The target is a SAM-dependent MTase RsmB/NOP-type domain-containing protein from an unclassified Psychrobacter.

Target sequence: MRTEEDIEQTALLQADILHNLWPQLKAGGYLLYVTCSILKQENVEQMQDFITHHNDAAVIEFTEACNWGIAQTIGRQCLPIDSESGDGFYYALLQKTAE

Starting nanobody (VHH), numbered sequentially: EVQLVESGGGLVQAGDSLRLSCTASGRTSGILVTAWFRQAPGKEREFVSVIFLAFGYTDYADSVRGRFSISADSAKNTVYLQMNSLKPEDTAVYYCAVILASGPVVVNPAAAMDHWGQGTQVTVSS

The predicted pose of the binder on its target:
Amino acid sequence: MRTEEDIEQTALLQADILHNLWPQLKAGGYLLYVTCSILKQENVEQMQDFITHHNDAAVIEFTEACNWGIAQTIGRQCLPIDSESGDGFYYALLQKTAE
Amino acid sequence: EVQLVESGGGLVQAGDSLRLSCTASGRTSGILVTAWFRQAPGKEREFVSVIFLAFGYTDYADSVRGRFSISADSAKNTVYLQMNSLKPEDTAVYYCAVILASGPVVVNPAAAMDHWGQGTQVTVSS
């Protein structure tokens, strides 16, 4: 079982990676965020925080045809029971808007 | 261990159509994104089109929007690029590339792609 401190450190690292990558993205470009985690602190909460701090980030919604996993406020969460490997995955897609 | 093979290139006349295929083999279950890039002689490689497979979302460079269409056949591990109304300026080597990585990935820069095909030549004569 991971401790709360371990989770916080992982979330901080993810945030640093995102902040370093975002400036490299051209307007109209995409950031695909995929983790093998089921923890909201690493997944949907990370994306919510990112959107709050980046007014040029727009969420790309899944299509109506997408019926796998669990829709989150941002992105979708695949649970371990829904995967052949037993891993959970989180998927979110952002686009950098033109100013 | 993913291998990508492009096919369908050739010499055509302006206004013609071609369909390129990018077939993946090996450990294909982790492919999240497939994109097409092209490189004309003496120019930098440029983005053409992308499909975000799990999302069912597609996008295109402005220069090809409305003329090119990207699609996927997951049963065949193949992504297609339908190129209509071809112009001489579409002449290039076309490459498919995929992203397998987990974690944050920036799609527009070619450096984000994990695996590249060998390329297929498309030549459009006037």

All structures and binding outcomes described here are computational predictions, not experimental measurements.

The predicted effect of Tyr57Ala/Ser102Thr/Pro104Tyr is reduced target engagement relative to the starting nanobody, which remains the working design. Alanine removes the CDR2 tyrosine that hydrogen-bonds to target Tyr30 and rests against target Ile60. In CDR3, a bulky ring replaces the proline lying against target Ile17, Leu18 and Tyr33. Either change could be costly, but the variant cannot be placed reliably.

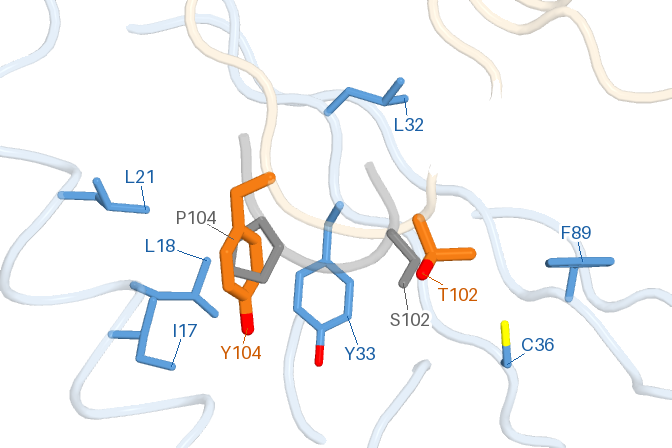
Pro104Tyr and Ser102Thr near target Ile17, Leu18 and Tyr33, with old side chains gray, new ones orange and target residues blue. Here and below, any dashes link polar atoms that lie close in one sampled model; some don't hold up in repeat predictions, and the text doesn't count them.

Introducing Phe55Gln/Gly103Ile/Asn108His is predicted to lower binding. Binder Phe55 occupies a hydrophobic patch formed by target Leu32, Phe62, Tyr91, Ala92 and Leu93, which a polar glutamine would probably cover poorly. Without a dependable model of the complex, this remains an inference, and the CDR3 edits may also contribute.

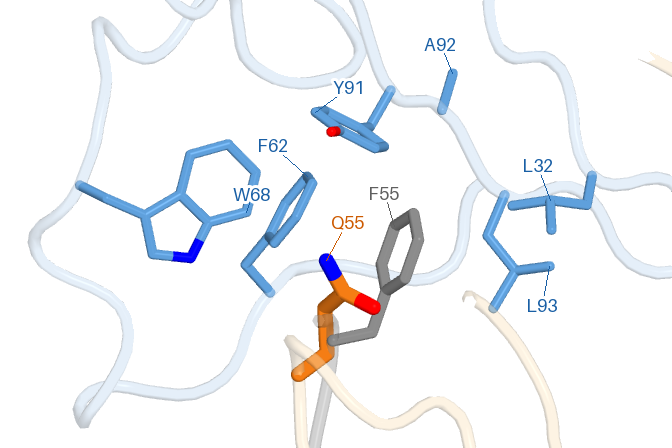
Phe55Gln, overlaid on the earlier pose, with target Leu32, Phe62 and Tyr91.

The Phe55Tyr/Ser102Arg/Asn108Asp variant's computed affinity stays about level with the working design, which is retained. Tyr55 keeps a ring against target Phe62, Ala92 and Leu93 and hydrogen-bonds to the Leu93 backbone, but loses contact with target Leu32 and Tyr91. Neither Arg102 nor Asp108 engages the target consistently.

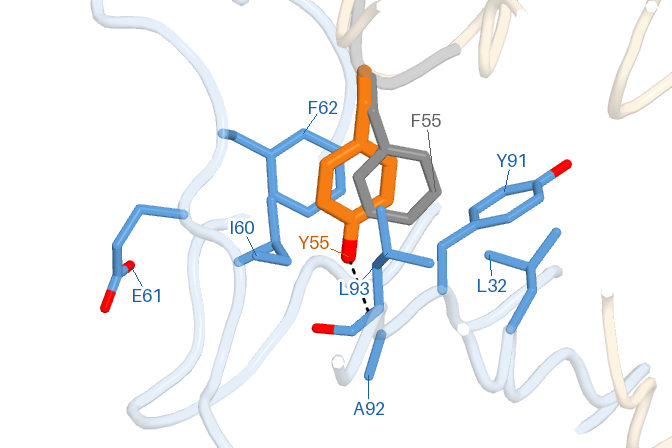
Phe55Tyr with target Phe62, Ala92 and Leu93.

Within the binder, Tyr57Glu/Ser102Val/Val107Leu decreases predicted affinity. Glutamate cannot reproduce the aromatic surface that Tyr57 offers target Tyr30 and Ile60. Binder Val107 bonds to target Tyr30 through its backbone, which leucine could in principle also do, but the variant's binding mode is unresolved.

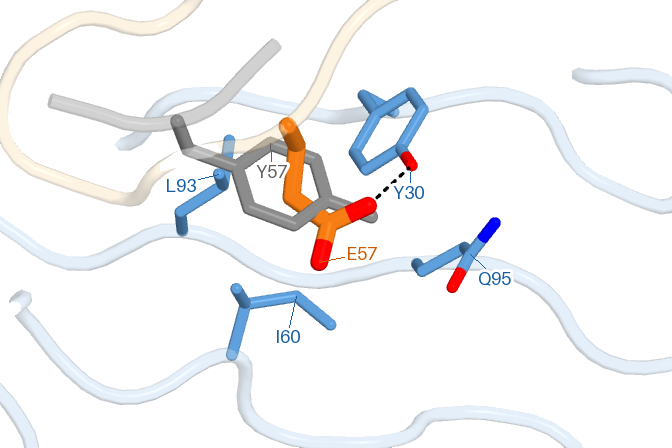
Tyr57Glu with target Tyr30, Ile60 and Leu93.

With Leu32Trp/Phe52Leu/Ser102Met applied, binding is expected to be reduced. In the working design, Leu32 of CDR1 meets target Leu32 and Val34, while binder Phe52 lies against target Tyr30 and Leu93. Tryptophan may crowd the first site and leucine may underfill the second, although no trustworthy pose is available to show either.

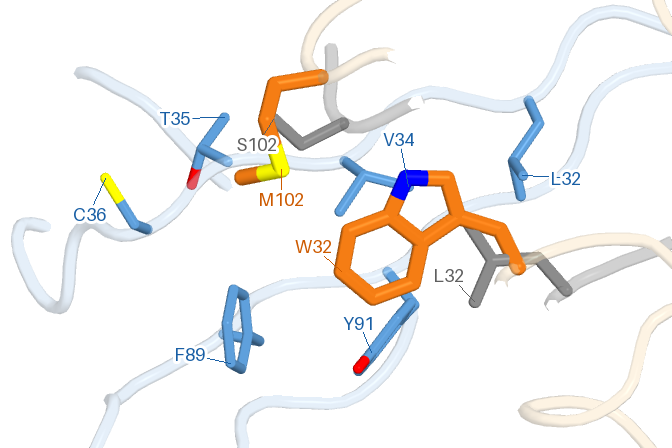
Leu32Trp and Ser102Met with target Leu32, Val34 and Tyr91.

The prediction is that Val33Leu/Gly103Leu/Val106Ala weakens binding greatly. Alanine shortens the side chain that reaches target Leu21 and Leu25, and Leu103 adds bulk where glycine pairs with the backbone of target Val34. Binder Val33 originally only grazes target Leu32. Lost hydrophobic contact is a plausible cause, but the variant's placement is uncertain.

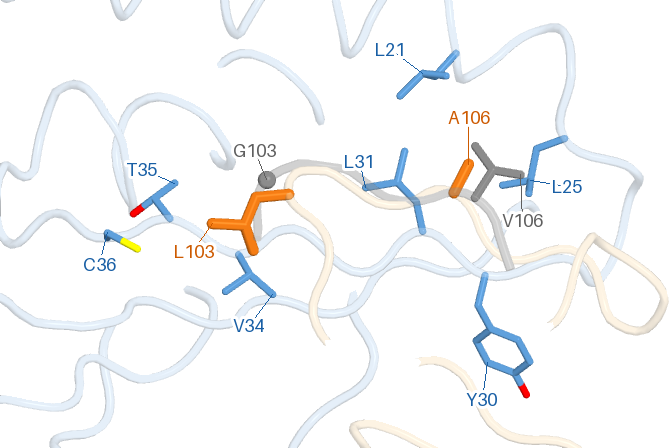
Val106Ala and Gly103Leu with target Leu21, Leu25 and Val34.

The modelled effect of Gly103Asn/Val105Ile/Val107Pro is reduced engagement. The original residues form backbone hydrogen bonds with target Val34, Leu32 and Tyr30, respectively, laying CDR3 along a target strand. Proline lacks an amide hydrogen and may interrupt this pairing, though no reliable complex emerges.

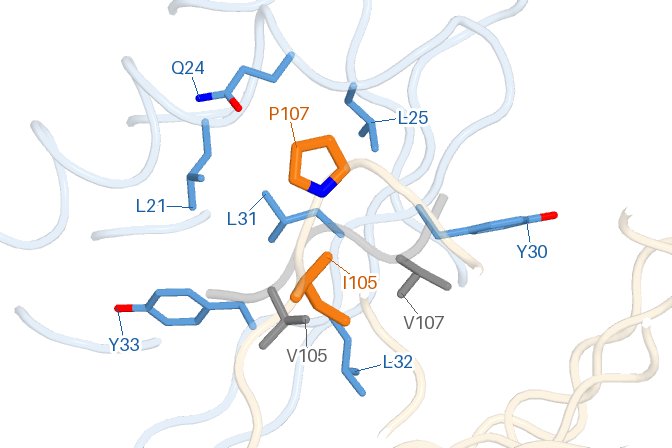
Val105Ile and Val107Pro with target Tyr30, Leu31 and Leu32.

Introducing Asp59Tyr/Val105Arg is predicted to lower binding sharply. Tyrosine replaces a carboxylate that hydrogen-bonds to target Tyr30, and arginine puts a long, charged side chain where CDR3 pairs with target Leu32. That largely nonpolar neighborhood may disfavor a charge, but the pose is too uncertain to assign a cause.

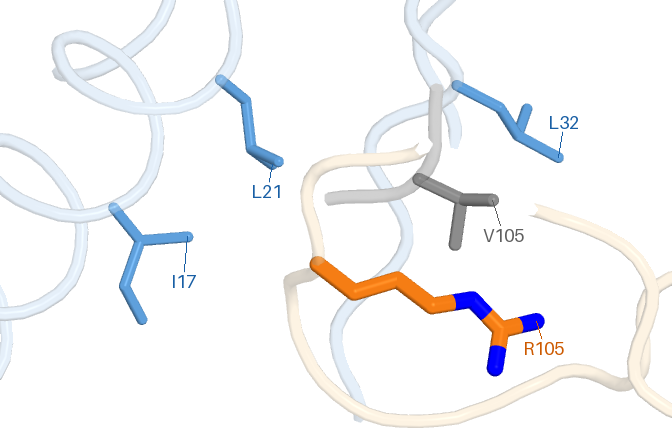
Val105Arg, overlaid on the earlier pose, with target Ile17, Leu21 and Leu32.

The Phe55Trp/Tyr57His/Gly103Asp variant's predicted affinity rises far above that of the working design, and all three edits are carried forward. The larger indole of Trp55 retains most of the hydrophobic patch and extends to target Ile60 and Glu61. His57 preserves the hydrogen bond to target Tyr30 and the ring contacts there and at Ile60, whereas Asp103 gives up the backbone bond to target Val34.

Nearby, binder Ala54 now meets target Phe62 and pairs with the backbone of target Thr63, and binder Leu32 exchanges target Val34 for Tyr91. A better-seated CDR2 plausibly explains the gain, although no edit is isolated.

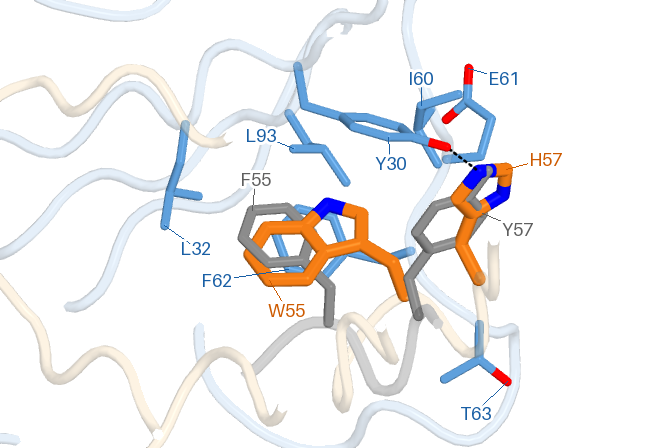
Phe55Trp and Tyr57His with target Tyr30, Ile60, Glu61 and Phe62.

The Ala54Pro/Trp55Phe/Ser102Gly change greatly decreases computed affinity. Pro54 still touches target Trp68 but loses Phe62 and the backbone bond to Thr63. Binder Phe55 takes over that bond, yet its smaller ring misses target Ile60 and Glu61, and Gly102 makes no lasting contact. Reduced coverage by CDR2 is a likely reason.

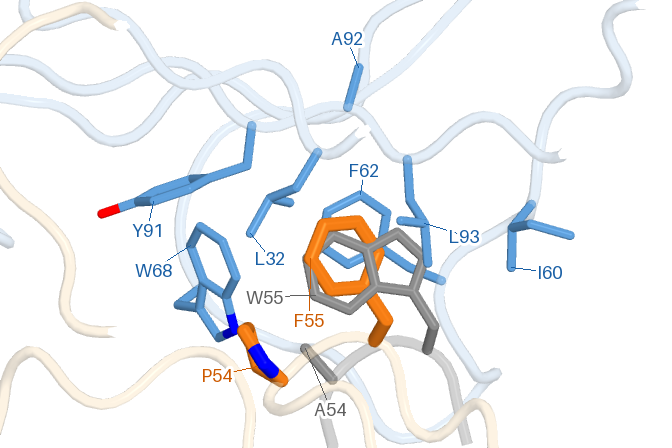
Trp55Phe and Ala54Pro with target Phe62, Trp68 and Tyr91.

With Asp59Pro/Asn108Ile applied, modelled binding is much reduced. Pro59 stays against target Tyr30 but cannot supply the aspartate's hydrogen bond, and it may also strain the binder's backbone. Ile108, like the asparagine before it, only skims the target. A new contact between binder Ala101 and target Phe89 evidently does not compensate.

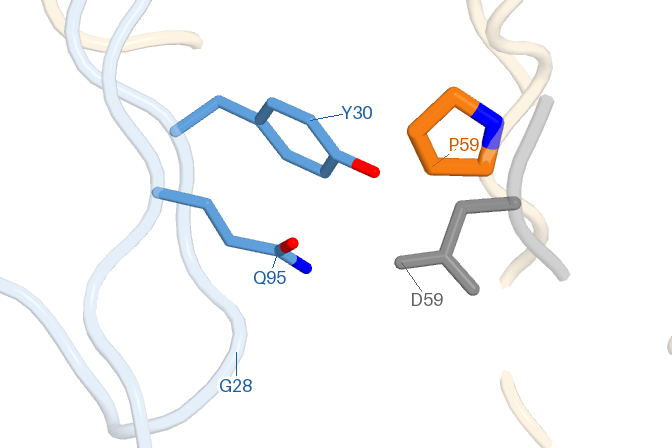
Asp59Pro with target Gly28, Tyr30 and Gln95.

The expectation is that Asp59Gln/Val107Ala weakens binding substantially. Gln59 hydrogen-bonds to the backbone of target Gly28 instead of to Tyr30. The pose shifts, with Ala107 pairing with target Leu32 and binder Val105 with target Val34. Binder Val106 gains target Ile17 and Leu18, but binder Leu32, Ala54 and Trp55 all lose contacts, which may outweigh that gain.

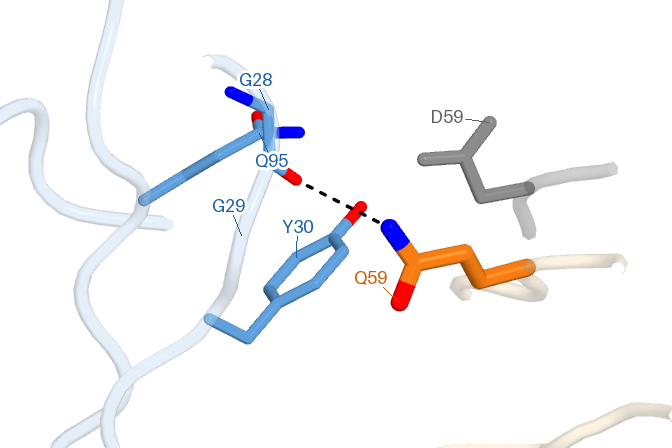
Asp59Gln with target Gly28, Gly29 and Tyr30.

The predicted effect of Trp55Phe/Asp103Pro/Pro104Ser is a large drop in engagement. Pro103 reaches target Cys36 and Phe89, and Ser104 pairs with the backbone of target Val34. Phe55 again bonds to target Thr63 while giving up Ile60 and Glu61. Both designs that restore phenylalanine fare much worse, suggesting that the indole matters, though each carries other edits.

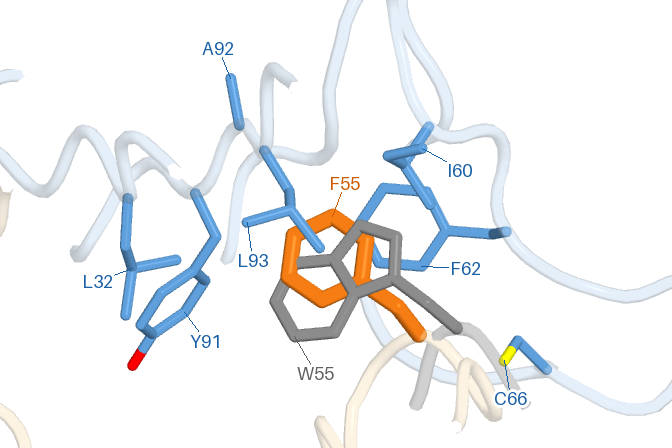
Trp55Phe with target Ile60, Phe62 and Leu93.

Introducing Asp103Tyr/Asn108Met is expected to leave binding about the same, and the working design is kept. Tyr103, like the aspartate, only brushes target Val34, so its ring appears to find little to cover. Met108 settles against target Tyr30 without an evident net benefit.

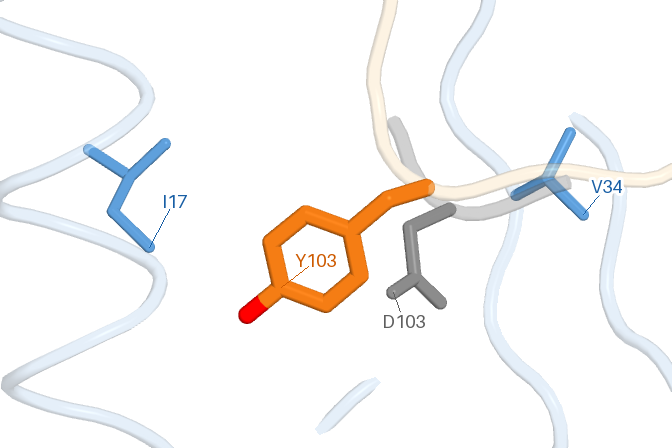
Asp103Tyr with target Ile17 and Val34.

The Ala101Gln/Pro104Ser/Val105Met variant's computed affinity rises, making it the new working design. Where alanine scarcely reaches target Tyr91, the longer Gln101 hydrogen-bonds to it and lies against target Val34, Phe89 and Tyr91. Ser104 trades proline's contact with target Tyr33 for a hydrogen bond to the target Cys36 backbone.

Met105 pairs with target Val34 instead of Leu32 and also rests against it, while binder Val106 gains target Ile17, Leu18 and Leu31. CDR3 thus appears to slide along the strand, with the edits perhaps jointly supporting the new register.

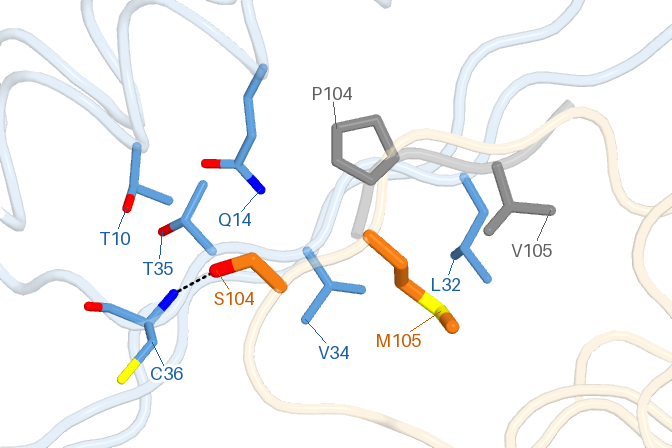
Pro104Ser and Val105Met, with the old binder overlaid on the new pose, near target Val34, Thr35 and Cys36.

Within CDR3, Val106Ile/Pro109Val increases predicted affinity, and both edits join the working design. Ile106 keeps target Ile17, Leu18 and Tyr33 and exchanges Leu31 for Gln14 on the helix. Val109 has the amide hydrogen that proline lacks and adds a backbone bond to target Tyr30, plausibly helping by extending the strand pairing. Elsewhere, binder Leu32 regains target Leu32, Trp55 loses target Tyr91, and Asp103 approaches the similarly charged target Asp87.

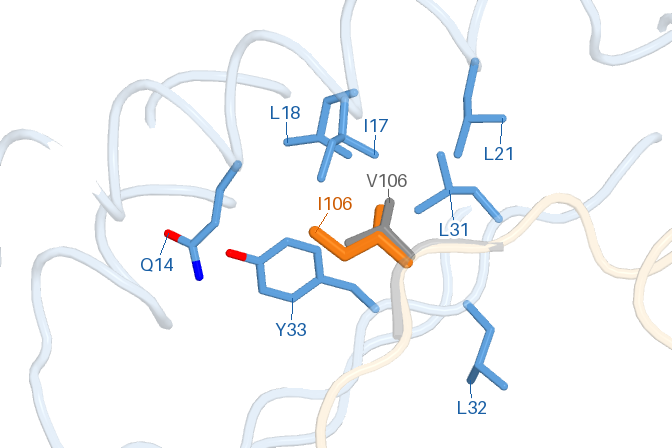
Val106Ile with target Gln14, Ile17, Leu18 and Tyr33.

With Asp103Gly/Val109Asp applied, predicted binding is reduced. Glycine removes the charge near target Asp87, but Asp109 loses both the backbone bond and the packing at target Tyr30. Binder Ser104 and Met105 also lose their hydrogen bonds, and Gln101 leaves target Val34. This loosening of CDR3 seems to outweigh any electrostatic relief, as well as new contacts from binder Ala54 and Trp55.

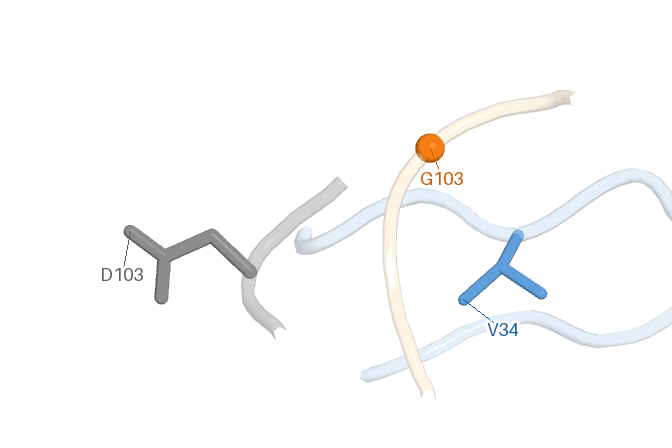
Asp103Gly, with the old binder overlaid on the new pose, near target Val34.

The prediction is that Ser104Ala/Val107Ile/Asn108Tyr weakens binding. Ala104 touches target Thr35 but lacks the hydroxyl, and the hydrogen bond to target Cys36 disappears. Ile107 and Tyr108 keep their predecessors' contacts with target Leu32 and Leu25. The missing bond is the clearest candidate, but Trp55 gains a backbone bond to target Thr63 and Asp103 moves clear of target Asp87, so contacts explain the result only partly.

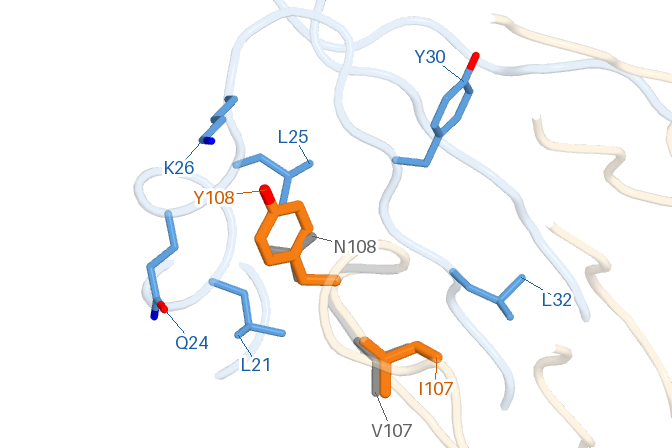
Val107Ile and Asn108Tyr with target Leu25, Tyr30 and Leu32.

With Leu53Pro/Ala54Leu/Asp59Tyr, modelled engagement is comparable to the working design, and the edits are not adopted. Pro53 has no persistent target contact. Leu54 trades target Phe62 and the Thr63 backbone bond for Trp68 and Tyr91, while Tyr59 stays against target Tyr30 without a hydrogen bond. Added nonpolar contact and the separation of Asp103 from target Asp87 may offset the lost bonds.

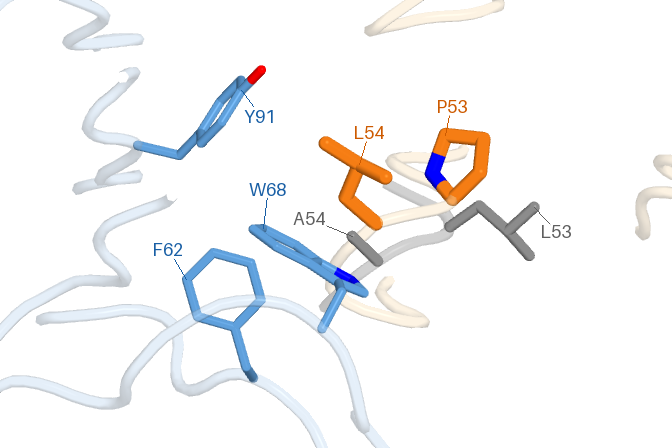
Ala54Leu and Leu53Pro with target Phe62, Trp68 and Tyr91.

The best design overall carries Phe55Trp/Tyr57His/Ala101Gln/Gly103Asp/Pro104Ser/Val105Met/Val106Ile/Pro109Val. It is predicted to bind far better than the starting nanobody, and its interface is modelled with confidence.

Final sequence: EVQLVESGGGLVQAGDSLRLSCTASGRTSGILVTAWFRQAPGKEREFVSVIFLAWGHTDYADSVRGRFSISADSAKNTVYLQMNSLKPEDTAVYYCAVILQSDSMIVNVAAAMDHWGQGTQVTVSS

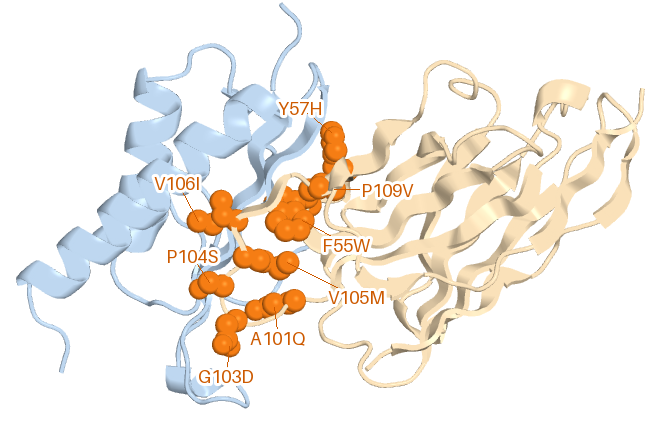
The final complex, with the target pale blue, the binder pale orange and side chains that differ from the start as orange spheres.

For this target, the predictions favor a binder that pairs CDR3 with the target strand from Tyr30 to Val34 and covers the neighboring hydrophobic surfaces. Binder Met105, Val107 and Val109 provide the backbone bonds along with nonpolar side chains, and a branched aliphatic residue at 106 meets the target helix. Polar Gln101 and Ser104 add hydrogen bonds to target Tyr91 and Cys36.

In CDR2, the favored designs carry a large aromatic at 55, preferably tryptophan, and a hydrogen-bonding ring at 57. They also retain binder Phe52 and Asp59 beside target Tyr30, and Leu32 in CDR1. The Asp59 hydrogen bond appears dispensable in some combinations, and positions 102, 103 and 108 tolerate some variety.

The predictions disfavor designs that remove the rings at 52, 55 or 57, shrink 106, put proline at 107, or place a charge at 105 or 109. Because every design combines edits, these preferences are inferences about residues acting together.